# Mutating an antibody Fv against a TfoX N-terminal domain-containing protein

The target was a TfoX N-terminal domain-containing protein, or possibly one domain of it.

Target sequence: MRMPRPTDSDKELFRDLVGDFAGASVKPMFANLGAFVNGNMFAGLLGDVIGVKLLDEEIREELRNAPGTVGFGPGEQPLREYVGLPTSWPRDELSDWLGVAFAQTSELPPKDPRKKKS

Starting Fv, numbered sequentially along each chain: VH: EVQLVQSGAEVKKPGESLKISCKGSGYTSTLYKDGWVRQMPGKGLEWMGDILPFFDKTTYSEKFKVQVTISADKSISTAYLQWSSLKASDTAMYYCARAIVDLVTFEPLGFNYWGQGTLVTVSS VL: DIVMTQTPLSLSVTPGQPASISCRSSQSLLNKKGNNSLHWYLQKPGQSPQLLIYKASNRFSGVPDRFSGSGSGTDFTLKISRVEAEDVGVYYCSQDLNKLVTFGQGTKVEIK

The predicted pose of the binder on its target:
Amino acid sequence: MRMPRPTDSDKELFRDLVGDFAGASVKPMFANLGAFVNGNMFAGLLGDVIGVKLLDEEIREELRNAPGTVGFGPGEQPLREYVGLPTSWPRDELSDWLGVAFAQTSELPPKDPRKKKS
Amino acid sequence: EVQLVQSGAEVKKPGESLKISCKGSGYTSTLYKDGWVRQMPGKGLEWMGDILPFFDKTTYSEKFKVQVTISADKSISTAYLQWSSLKASDTAMYYCARAIVDLVTFEPLGFNYWGQGTLVTVSS
Amino acid sequence: DIVMTQTPLSLSVTPGQPASISCRSSQSLLNKKGNNSLHWYLQKPGQSPQLLIYKASNRFSGVPDRFSGSGSGTDFTLKISRVEAEDVGVYYCSQDLNKLVTFGQGTKVEIK
Repeated sequence: MRMPRPTDSDKELFRDLVGDFAGASVKPMFANLGAFVNGNMFAGLLGDVIGVKLLDEEIREELRNAPGTVGFGPGEQPLREYVGLPTSWPRDELSDWLGVAFAQTSELPPKDPRKKKS
Repeated sequence: EVQLVQSGAEVKKPGESLKISCKGSGYTSTLYKDGWVRQMPGKGLEWMGDILPFFDKTTYSEKFKVQVTISADKSISTAYLQWSSLKASDTAMYYCARAIVDLVTFEPLGFNYWGQGTLVTVSS
Repeated sequence: DIVMTQTPLSLSVTPGQPASISCRSSQSLLNKKGNNSLHWYLQKPGQSPQLLIYKASNRFSGVPDRFSGSGSGTDFTLKISRVEAEDVGVYYCSQDLNKLVTFGQGTKVEIK
């Protein structure tokens, strides 16, 4: 399946929002963008949807039941830990949920992308 | 700085309706809980209930759940406490209070901020 | 409902001396995330309540370090190492386990 392309405006929005979180970085992912802290992904942009990774099951399910949220992921099945938020949501709401995702993921051990052949 | 500003004092008669408000400023997050606390003259604090405005999710004390309605308008950071028919025993100070949540655990950190109070006097 | 019981209900303290207030809950306030859902408030005369201690032992921003909280489960203590004139008022413990909130009866602290 071909992934929807984000607009330049949505890319700029995503970069601006993630830029508020010290230690977070944005990288290209799936022809879109991903946000990382300590090597662990906590958010992504796919087309006009910002996915936020929520490790706490209770709040993840509450957000999934909120009006306007969608599934998130590059494949046909949504990623289990992510909730999709339309980029059309108010900026302060997007920032809040990115903040929750960033805070929860920052508690994870750093991820070292090591490649080896032995 | 976070501030909670409540609507002004009210003098009412039994049977009248009333809606009081609590407007927050200086806090840009939409992830908070606003509670209402009654203090009868010379008495302690009684939690009446609270609301999570983002989810429009209200929780009531069993004592107050049929006596009042709690609501919010998150677009203006405002919570409301409402009676359909006041009684003389409703004479009290009413505080609003806001709980900021811990972003990692999503637990409230207690009521971090309090309004100035709204005195409601109900007399015949 | 979780009942919160404070002792003493009234306390007269010589300035500069320590004070201690006990709060006991009818059931454990330790939640599944390992935090005690217990908070302390001060209501000074003629003022709104203010948060002093959250999650049993954490001082809220701007609270002097002469205030400390301790305890776990069902038994909690607020200590003031050196009482000052500005510390007079009514102290309340509260719990918010399971999203329902209850307050203790209050402890009135006075300077003698």

All structures and changes in binding described here were computed, not measured.

## CDR-H1 and CDR-L3

Heavy-chain Leu31→His was predicted to weaken binding. In CDR-H1, the leucine had rested against target Asp96 and Trp97. Histidine stayed against Trp97, reached Val100 and hydrogen-bonded to the Asp96 backbone. The new bond may not have repaid the cost of taking a polar ring out of water, and the starting sequence remained the working design.

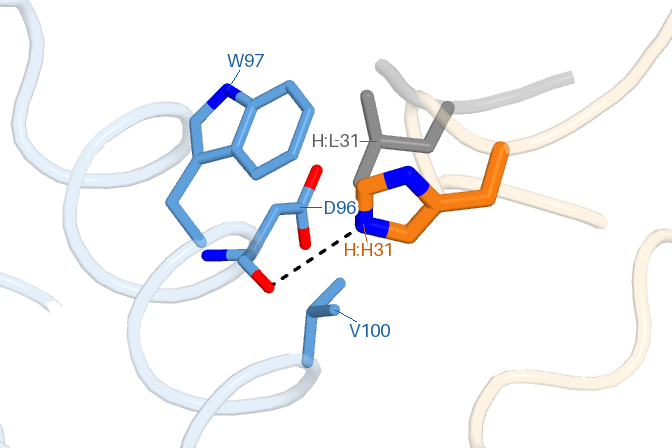
Heavy-chain Leu31→His beside target Asp96, Trp97 and Val100, with the old side chain in gray, the new one in orange and target residues in blue. Only one of the repeated predictions is pictured each time, with dashes for its possible hydrogen bonds; a bond that most other predictions lack is treated as absent in the text.

Light-chain Lys99→Gly gave a far poorer predicted binder. This CDR-L3 lysine had formed a salt bridge with target Glu58. Glycine removes the charge and can loosen a loop, but the variant could not be placed reliably on the target, so either explanation was tentative. Lysine stayed.

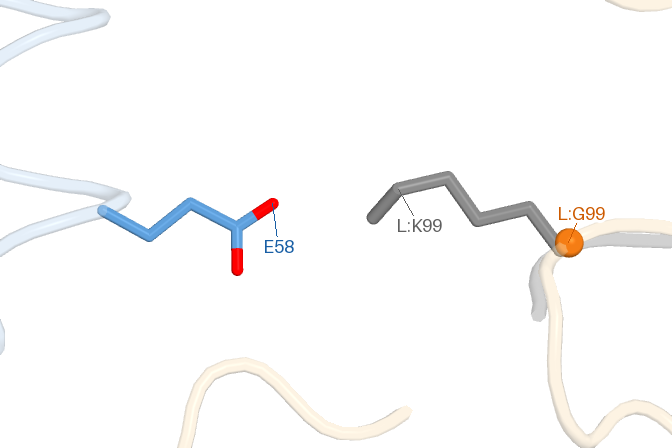
Light-chain Lys99→Gly near target Glu58, with the variant superimposed on the earlier design's pose.

## CDR-H3 and CDR-H2 against the target helices

Heavy-chain Leu103→Tyr, in CDR-H3, was predicted to strengthen binding. Leucine had touched target Ala103, whereas tyrosine lay against Gly99 and Val100 and made a backbone hydrogen bond to Gln104. Having no side chain, a glycine leaves a shallow space on a helix, which plausibly suited a flat ring. This variant became the working design.

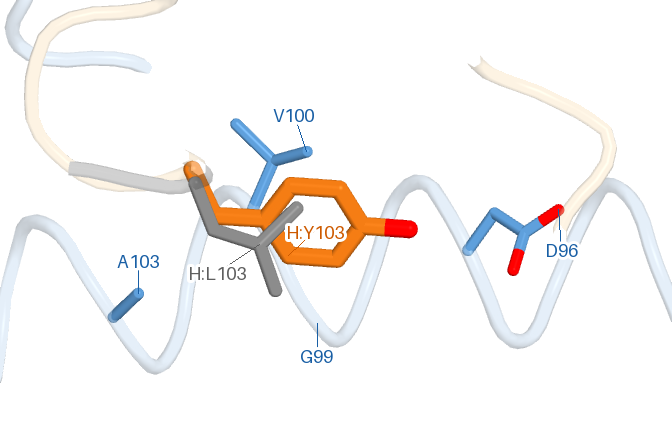
Heavy-chain Leu103→Tyr with target Asp96, Gly99, Val100 and Ala103.

With heavy-chain Lys57→Thr, the Fv was predicted to bind far more weakly. The CDR-H2 lysine had made a salt bridge to target Glu62, while the short, neutral threonine found no lasting partner. The position appeared to need a positive charge on a long side chain, and lysine was retained.

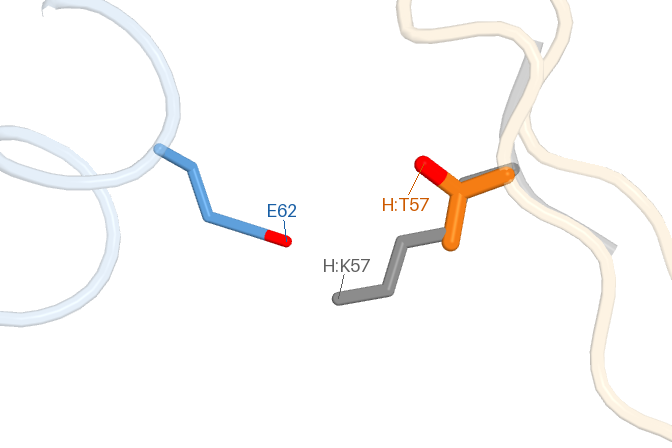
Heavy-chain Lys57→Thr beside target Glu62.

## In and around the heavy-chain contact surface

Heavy-chain Tyr32→Arg + Ile100→Ser made a better predicted binder. Neither position, in CDR-H1 and CDR-H3 respectively, touched the target consistently before or after. Elsewhere, heavy-chain Tyr27 gained a hydrogen bond to target Asp96, while heavy-chain Phe55 and Phe106 lost contact with target Leu63 and Trp97, respectively. These shifts did not clearly explain the gain, and neither mutation could be credited alone. Both were carried forward.

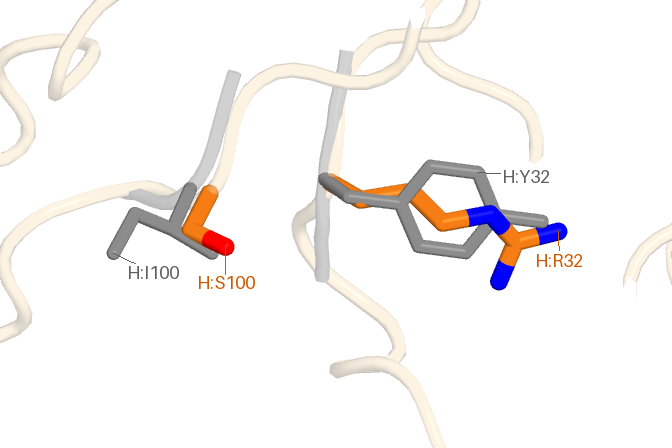
Heavy-chain Tyr32→Arg + Ile100→Ser, with no target residue near enough to be drawn.

Heavy-chain Tyr103→Arg was predicted to weaken binding. Arginine kept the contacts with target Gly99 and Val100 and added a salt bridge to Asp96. Heavy-chain Phe106 also reached target Gln104, and light-chain Lys99 recovered its bridge to target Glu58, which had lapsed in the working design. The contacts alone therefore did not explain the result. A flexible, charged chain may have fitted this nonpolar patch less well than a rigid ring. Tyrosine was kept.

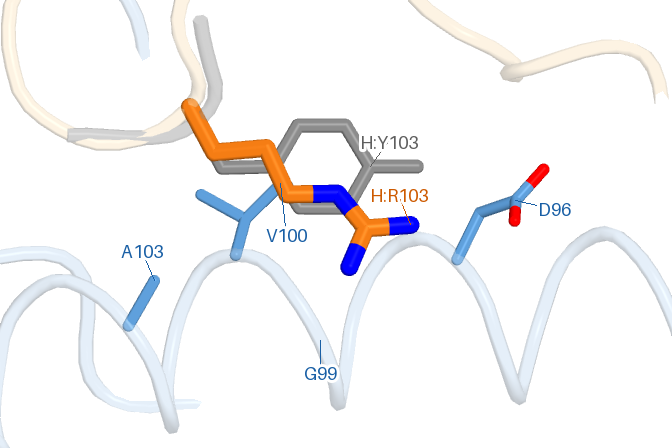
Heavy-chain Tyr103→Arg with target Asp96, Gly99, Val100 and Ala103.

The heavy-chain Leu52→Phe variant was predicted to bind more tightly. Neither side chain at this CDR-H2 position held a contact with the target, but heavy-chain Thr30 now met target Asp92, and heavy-chain Phe106 returned to target Trp97. The larger residue may have acted indirectly by bracing the neighboring loops. It joined the working design.

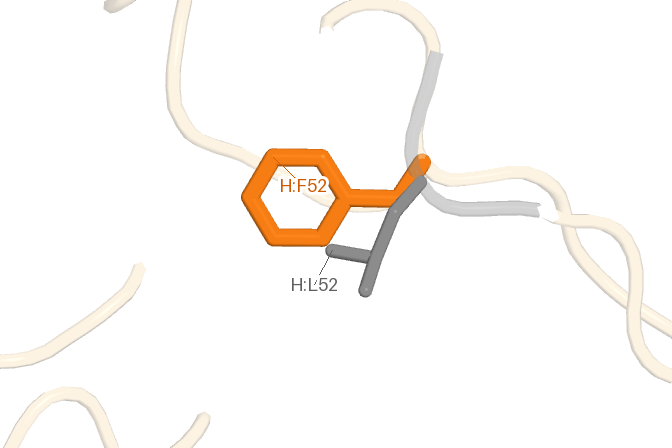
Heavy-chain Leu52→Phe, with no target residue close enough to appear.

## Aromatic side chains near target Trp97 and Gly99

Heavy-chain Tyr103→Phe left predicted binding about the same. By this stage, the tyrosine also hydrogen-bonded to target Asp96. Phenylalanine lost that bond and the backbone bond to Gln104, yet still lay against Asp96, Gly99 and Val100. Since these residues differ only by a hydroxyl, the comparison suggested that the ring supplied most of the benefit. The working design kept tyrosine.

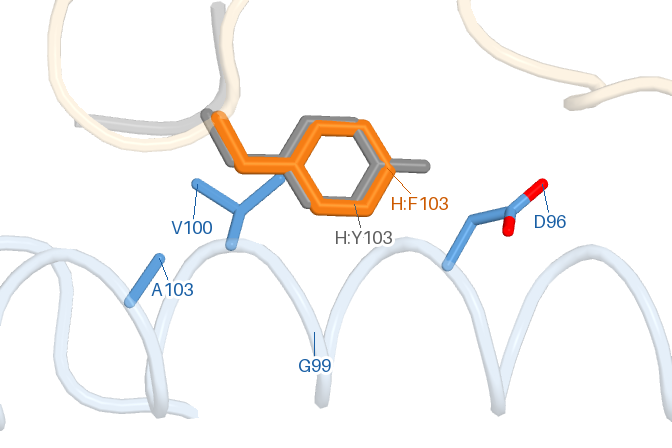
Heavy-chain Tyr103→Phe beside target Asp96, Gly99, Val100 and Ala103.

Heavy-chain Ser29→Asn + Phe54→Trp produced a poorer predicted binder. Position 29 in CDR-H1 only grazed target Asp96 with either residue. In CDR-H2, Phe54 had nestled among target Leu63, Trp89, Glu93 and Trp97. Tryptophan kept these neighbors, reached Ala66 and hydrogen-bonded to Glu93. However, heavy-chain Thr30 lost contact with target Glu93, and heavy-chain Tyr103 lost its bond to target Asp96. The bulkier ring may have nudged the interface out of place, although its effect was not isolated. Neither mutation was kept.

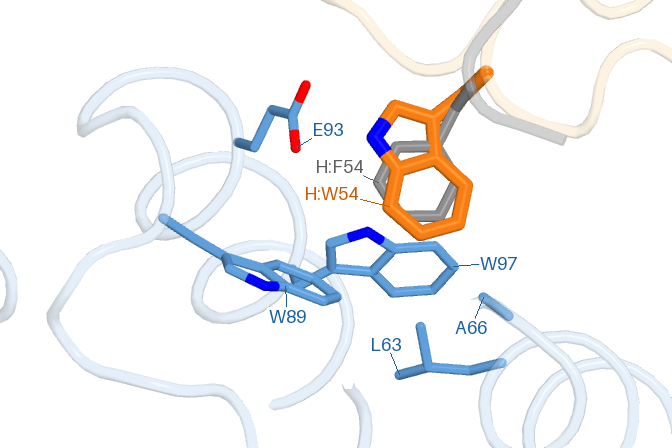
Heavy-chain Phe54→Trp among target Leu63, Ala66, Trp89, Glu93 and Trp97.

Heavy-chain Tyr103→Val was predicted to weaken binding. Valine touched target Val100 and Ala103 but gave up Gly99 and the hydrogen bonds to Asp96 and Gln104. Heavy-chain Phe106 also came away from target Val100. A short, branched side chain probably could not cover the helix as a ring did, and the variant was set aside.

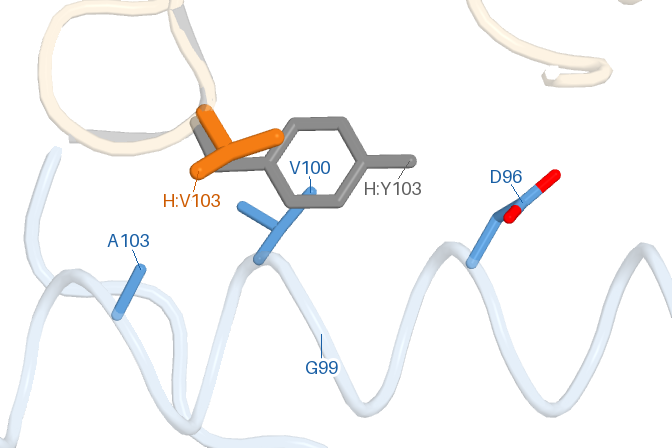
Heavy-chain Tyr103→Val with target Asp96, Gly99, Val100 and Ala103.

## Target Ile59 and the acidic residues

Heavy-chain Lys57→Arg made no appreciable difference to predicted binding. Arginine formed a salt bridge with target Glu62 just as lysine had. Taken with the threonine variant, this suggested that charge and reach mattered more than the shape of the charged group. Lysine remained in place.

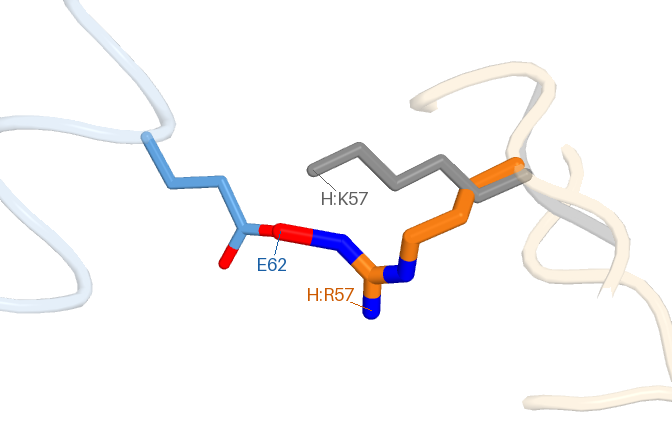
Heavy-chain Lys57→Arg beside target Glu62.

The variant with heavy-chain Thr30→Arg + Phe55→His was predicted to bind far more weakly. In CDR-H1, Thr30 had touched target Asp92 and Glu93 and hydrogen-bonded to Asp96 through its side chain and backbone. Arginine formed salt bridges with Asp92 and Glu93 and reached Pro90, but held Asp96 only through the backbone. In CDR-H2, Phe55 had lain against target Ile59, Glu62 and Trp97. Histidine left Ile59 and Trp97, hydrogen-bonding to Glu62 and touching Asn65 and Ala66.

Elsewhere, heavy-chain Ser29 gained a bond to target Asp96 and heavy-chain Phe54 reached target Ala66, while CDR-H3 lost the Tyr103 backbone bond to target Gln104 and the Phe106 contact with target Val100. The added polar interactions apparently did not make up for the lost hydrophobic packing, though either mutation could have been responsible. Both were discarded.

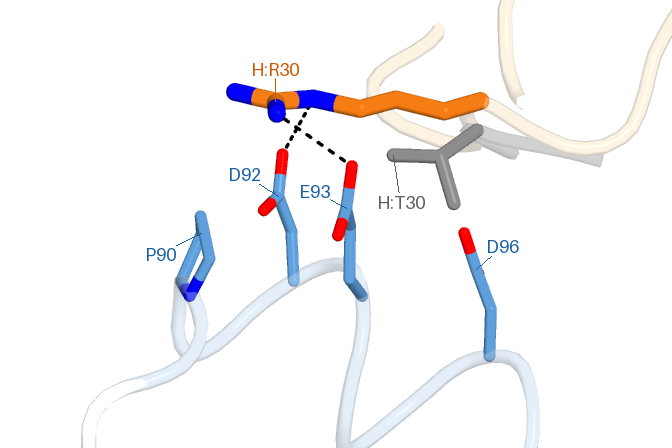
Heavy-chain Thr30→Arg with target Pro90, Asp92, Glu93 and Asp96.

Heavy-chain Phe106→Leu + light-chain Lys33→Asn gave a poorer predicted binder. The CDR-H3 phenylalanine had spanned target Ile59, Trp97 and Val100, whereas leucine reached only Ile59. In CDR-L1, asparagine offered nothing in place of the lysine's salt bridge to target Asp56. Heavy-chain Phe55 also left target Ile59, and heavy-chain Tyr103 lost its backbone bond to target Gln104. A new hydrogen bond from heavy-chain Ser29 to target Asp96 and a salt bridge from light-chain Lys32 to target Glu58 seemed not to compensate. The effects of size and charge could not be separated, and the working design stood.

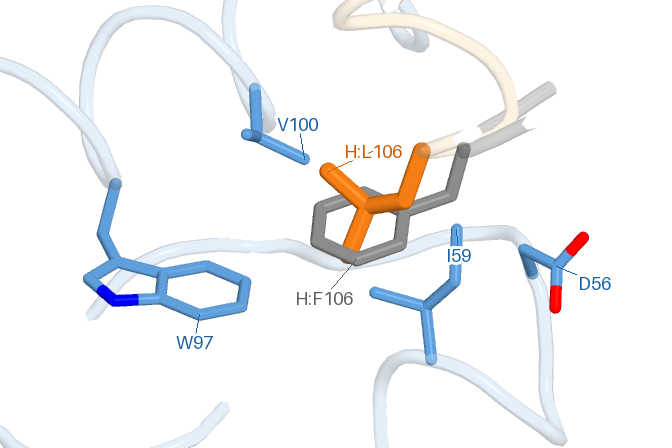
Heavy-chain Phe106→Leu with target Asp56, Ile59, Trp97 and Val100.

## The helix face at target Gly99 and Val100

Heavy-chain Tyr103→Ala was predicted to weaken binding. Alanine preserved the contact with target Val100 and the backbone bond to Gln104, but lost Gly99 and the bond to Asp96. CDR-H1 shifted too: Thr30 moved its packing from target Asp92 and Glu93 to Asp96 and Trp97, and Leu31 traded target Asp96 for Val100. The backbone bond appeared insufficient without the ring, and alanine was not adopted.

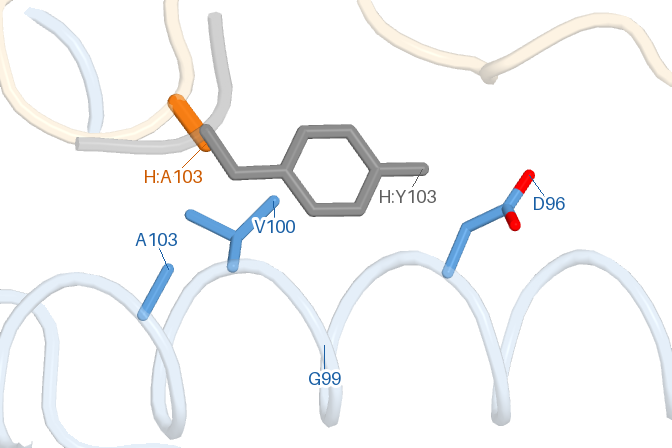
Heavy-chain Tyr103→Ala beside target Asp96, Gly99, Val100 and Ala103.

With heavy-chain Tyr103→Leu + light-chain Lys33→Asn, the Fv was predicted to bind more weakly. Of the tyrosine's partners, leucine kept only target Val100, and asparagine again lost the salt bridge to target Asp56. The result agreed with the earlier preference for tyrosine over leucine, but light-chain Lys33→Asn was never tested alone, so its share was unknown. Neither mutation was carried forward.

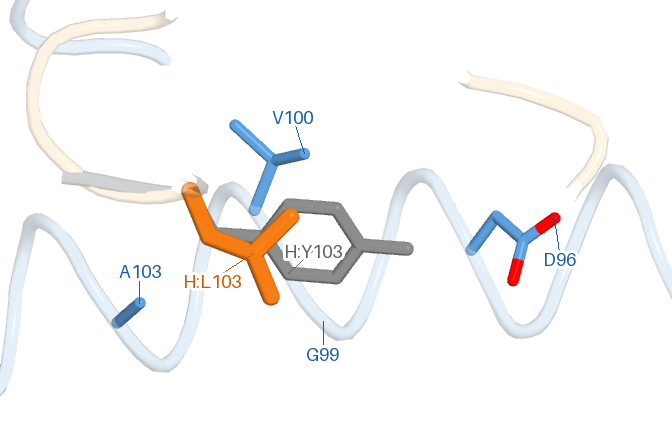
Heavy-chain Tyr103→Leu with target Asp96, Gly99, Val100 and Ala103.

## The whole interface

The best design carried heavy-chain Tyr32→Arg + Leu52→Phe + Ile100→Ser + Leu103→Tyr, with the light chain unchanged. It was a far better predicted binder than the starting Fv, and its interface was modelled with confidence.

Final sequence: VH: EVQLVQSGAEVKKPGESLKISCKGSGYTSTLRKDGWVRQMPGKGLEWMGDIFPFFDKTTYSEKFKVQVTISADKSISTAYLQWSSLKASDTAMYYCARASVDYVTFEPLGFNYWGQGTLVTVSS VL: DIVMTQTPLSLSVTPGQPASISCRSSQSLLNKKGNNSLHWYLQKPGQSPQLLIYKASNRFSGVPDRFSGSGSGTDFTLKISRVEAEDVGVYYCSQDLNKLVTFGQGTKVEIK

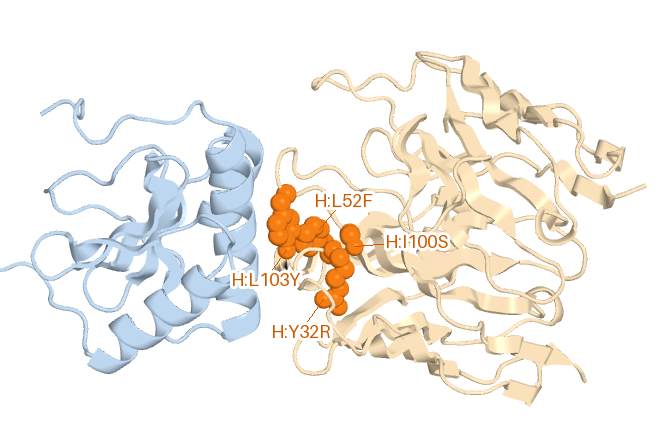
The whole final complex, with the target in pale blue, the Fv in pale orange and the side chains that differ from the start as orange spheres.

The predictions most clearly favored an aromatic ring, tyrosine or phenylalanine, at heavy-chain 103 over target Gly99 and Val100, and a long positive side chain, lysine or arginine, at heavy-chain 57 facing target Glu62. They also favored keeping heavy-chain Leu31, Phe54, Phe55 and Phe106 as a hydrophobic group around target Trp97, although those phenylalanines were only mutated alongside other residues. Away from direct contact, heavy-chain Phe52 and the Arg32 + Ser100 pair were preferred, perhaps for their effects on loop shape.

Heavy-chain Thr30 hydrogen-bonded to target Asp96 and light-chain Lys33 paired with target Asp56, but neither was tested in isolation. Heavy-chain Lys74, bridging to target Glu93, and heavy-chain Val104, against target Ala103 and Glu107, completed the interface and were never varied. Lysine was strongly preferred to glycine at light-chain 99, even though its salt bridge was absent from the final model.

The predictions argued against small, aliphatic or positively charged residues at heavy-chain 103, against removing the charge opposite target Glu62, and against exchanging hydrophobic packing near target Trp97 for extra polar contacts.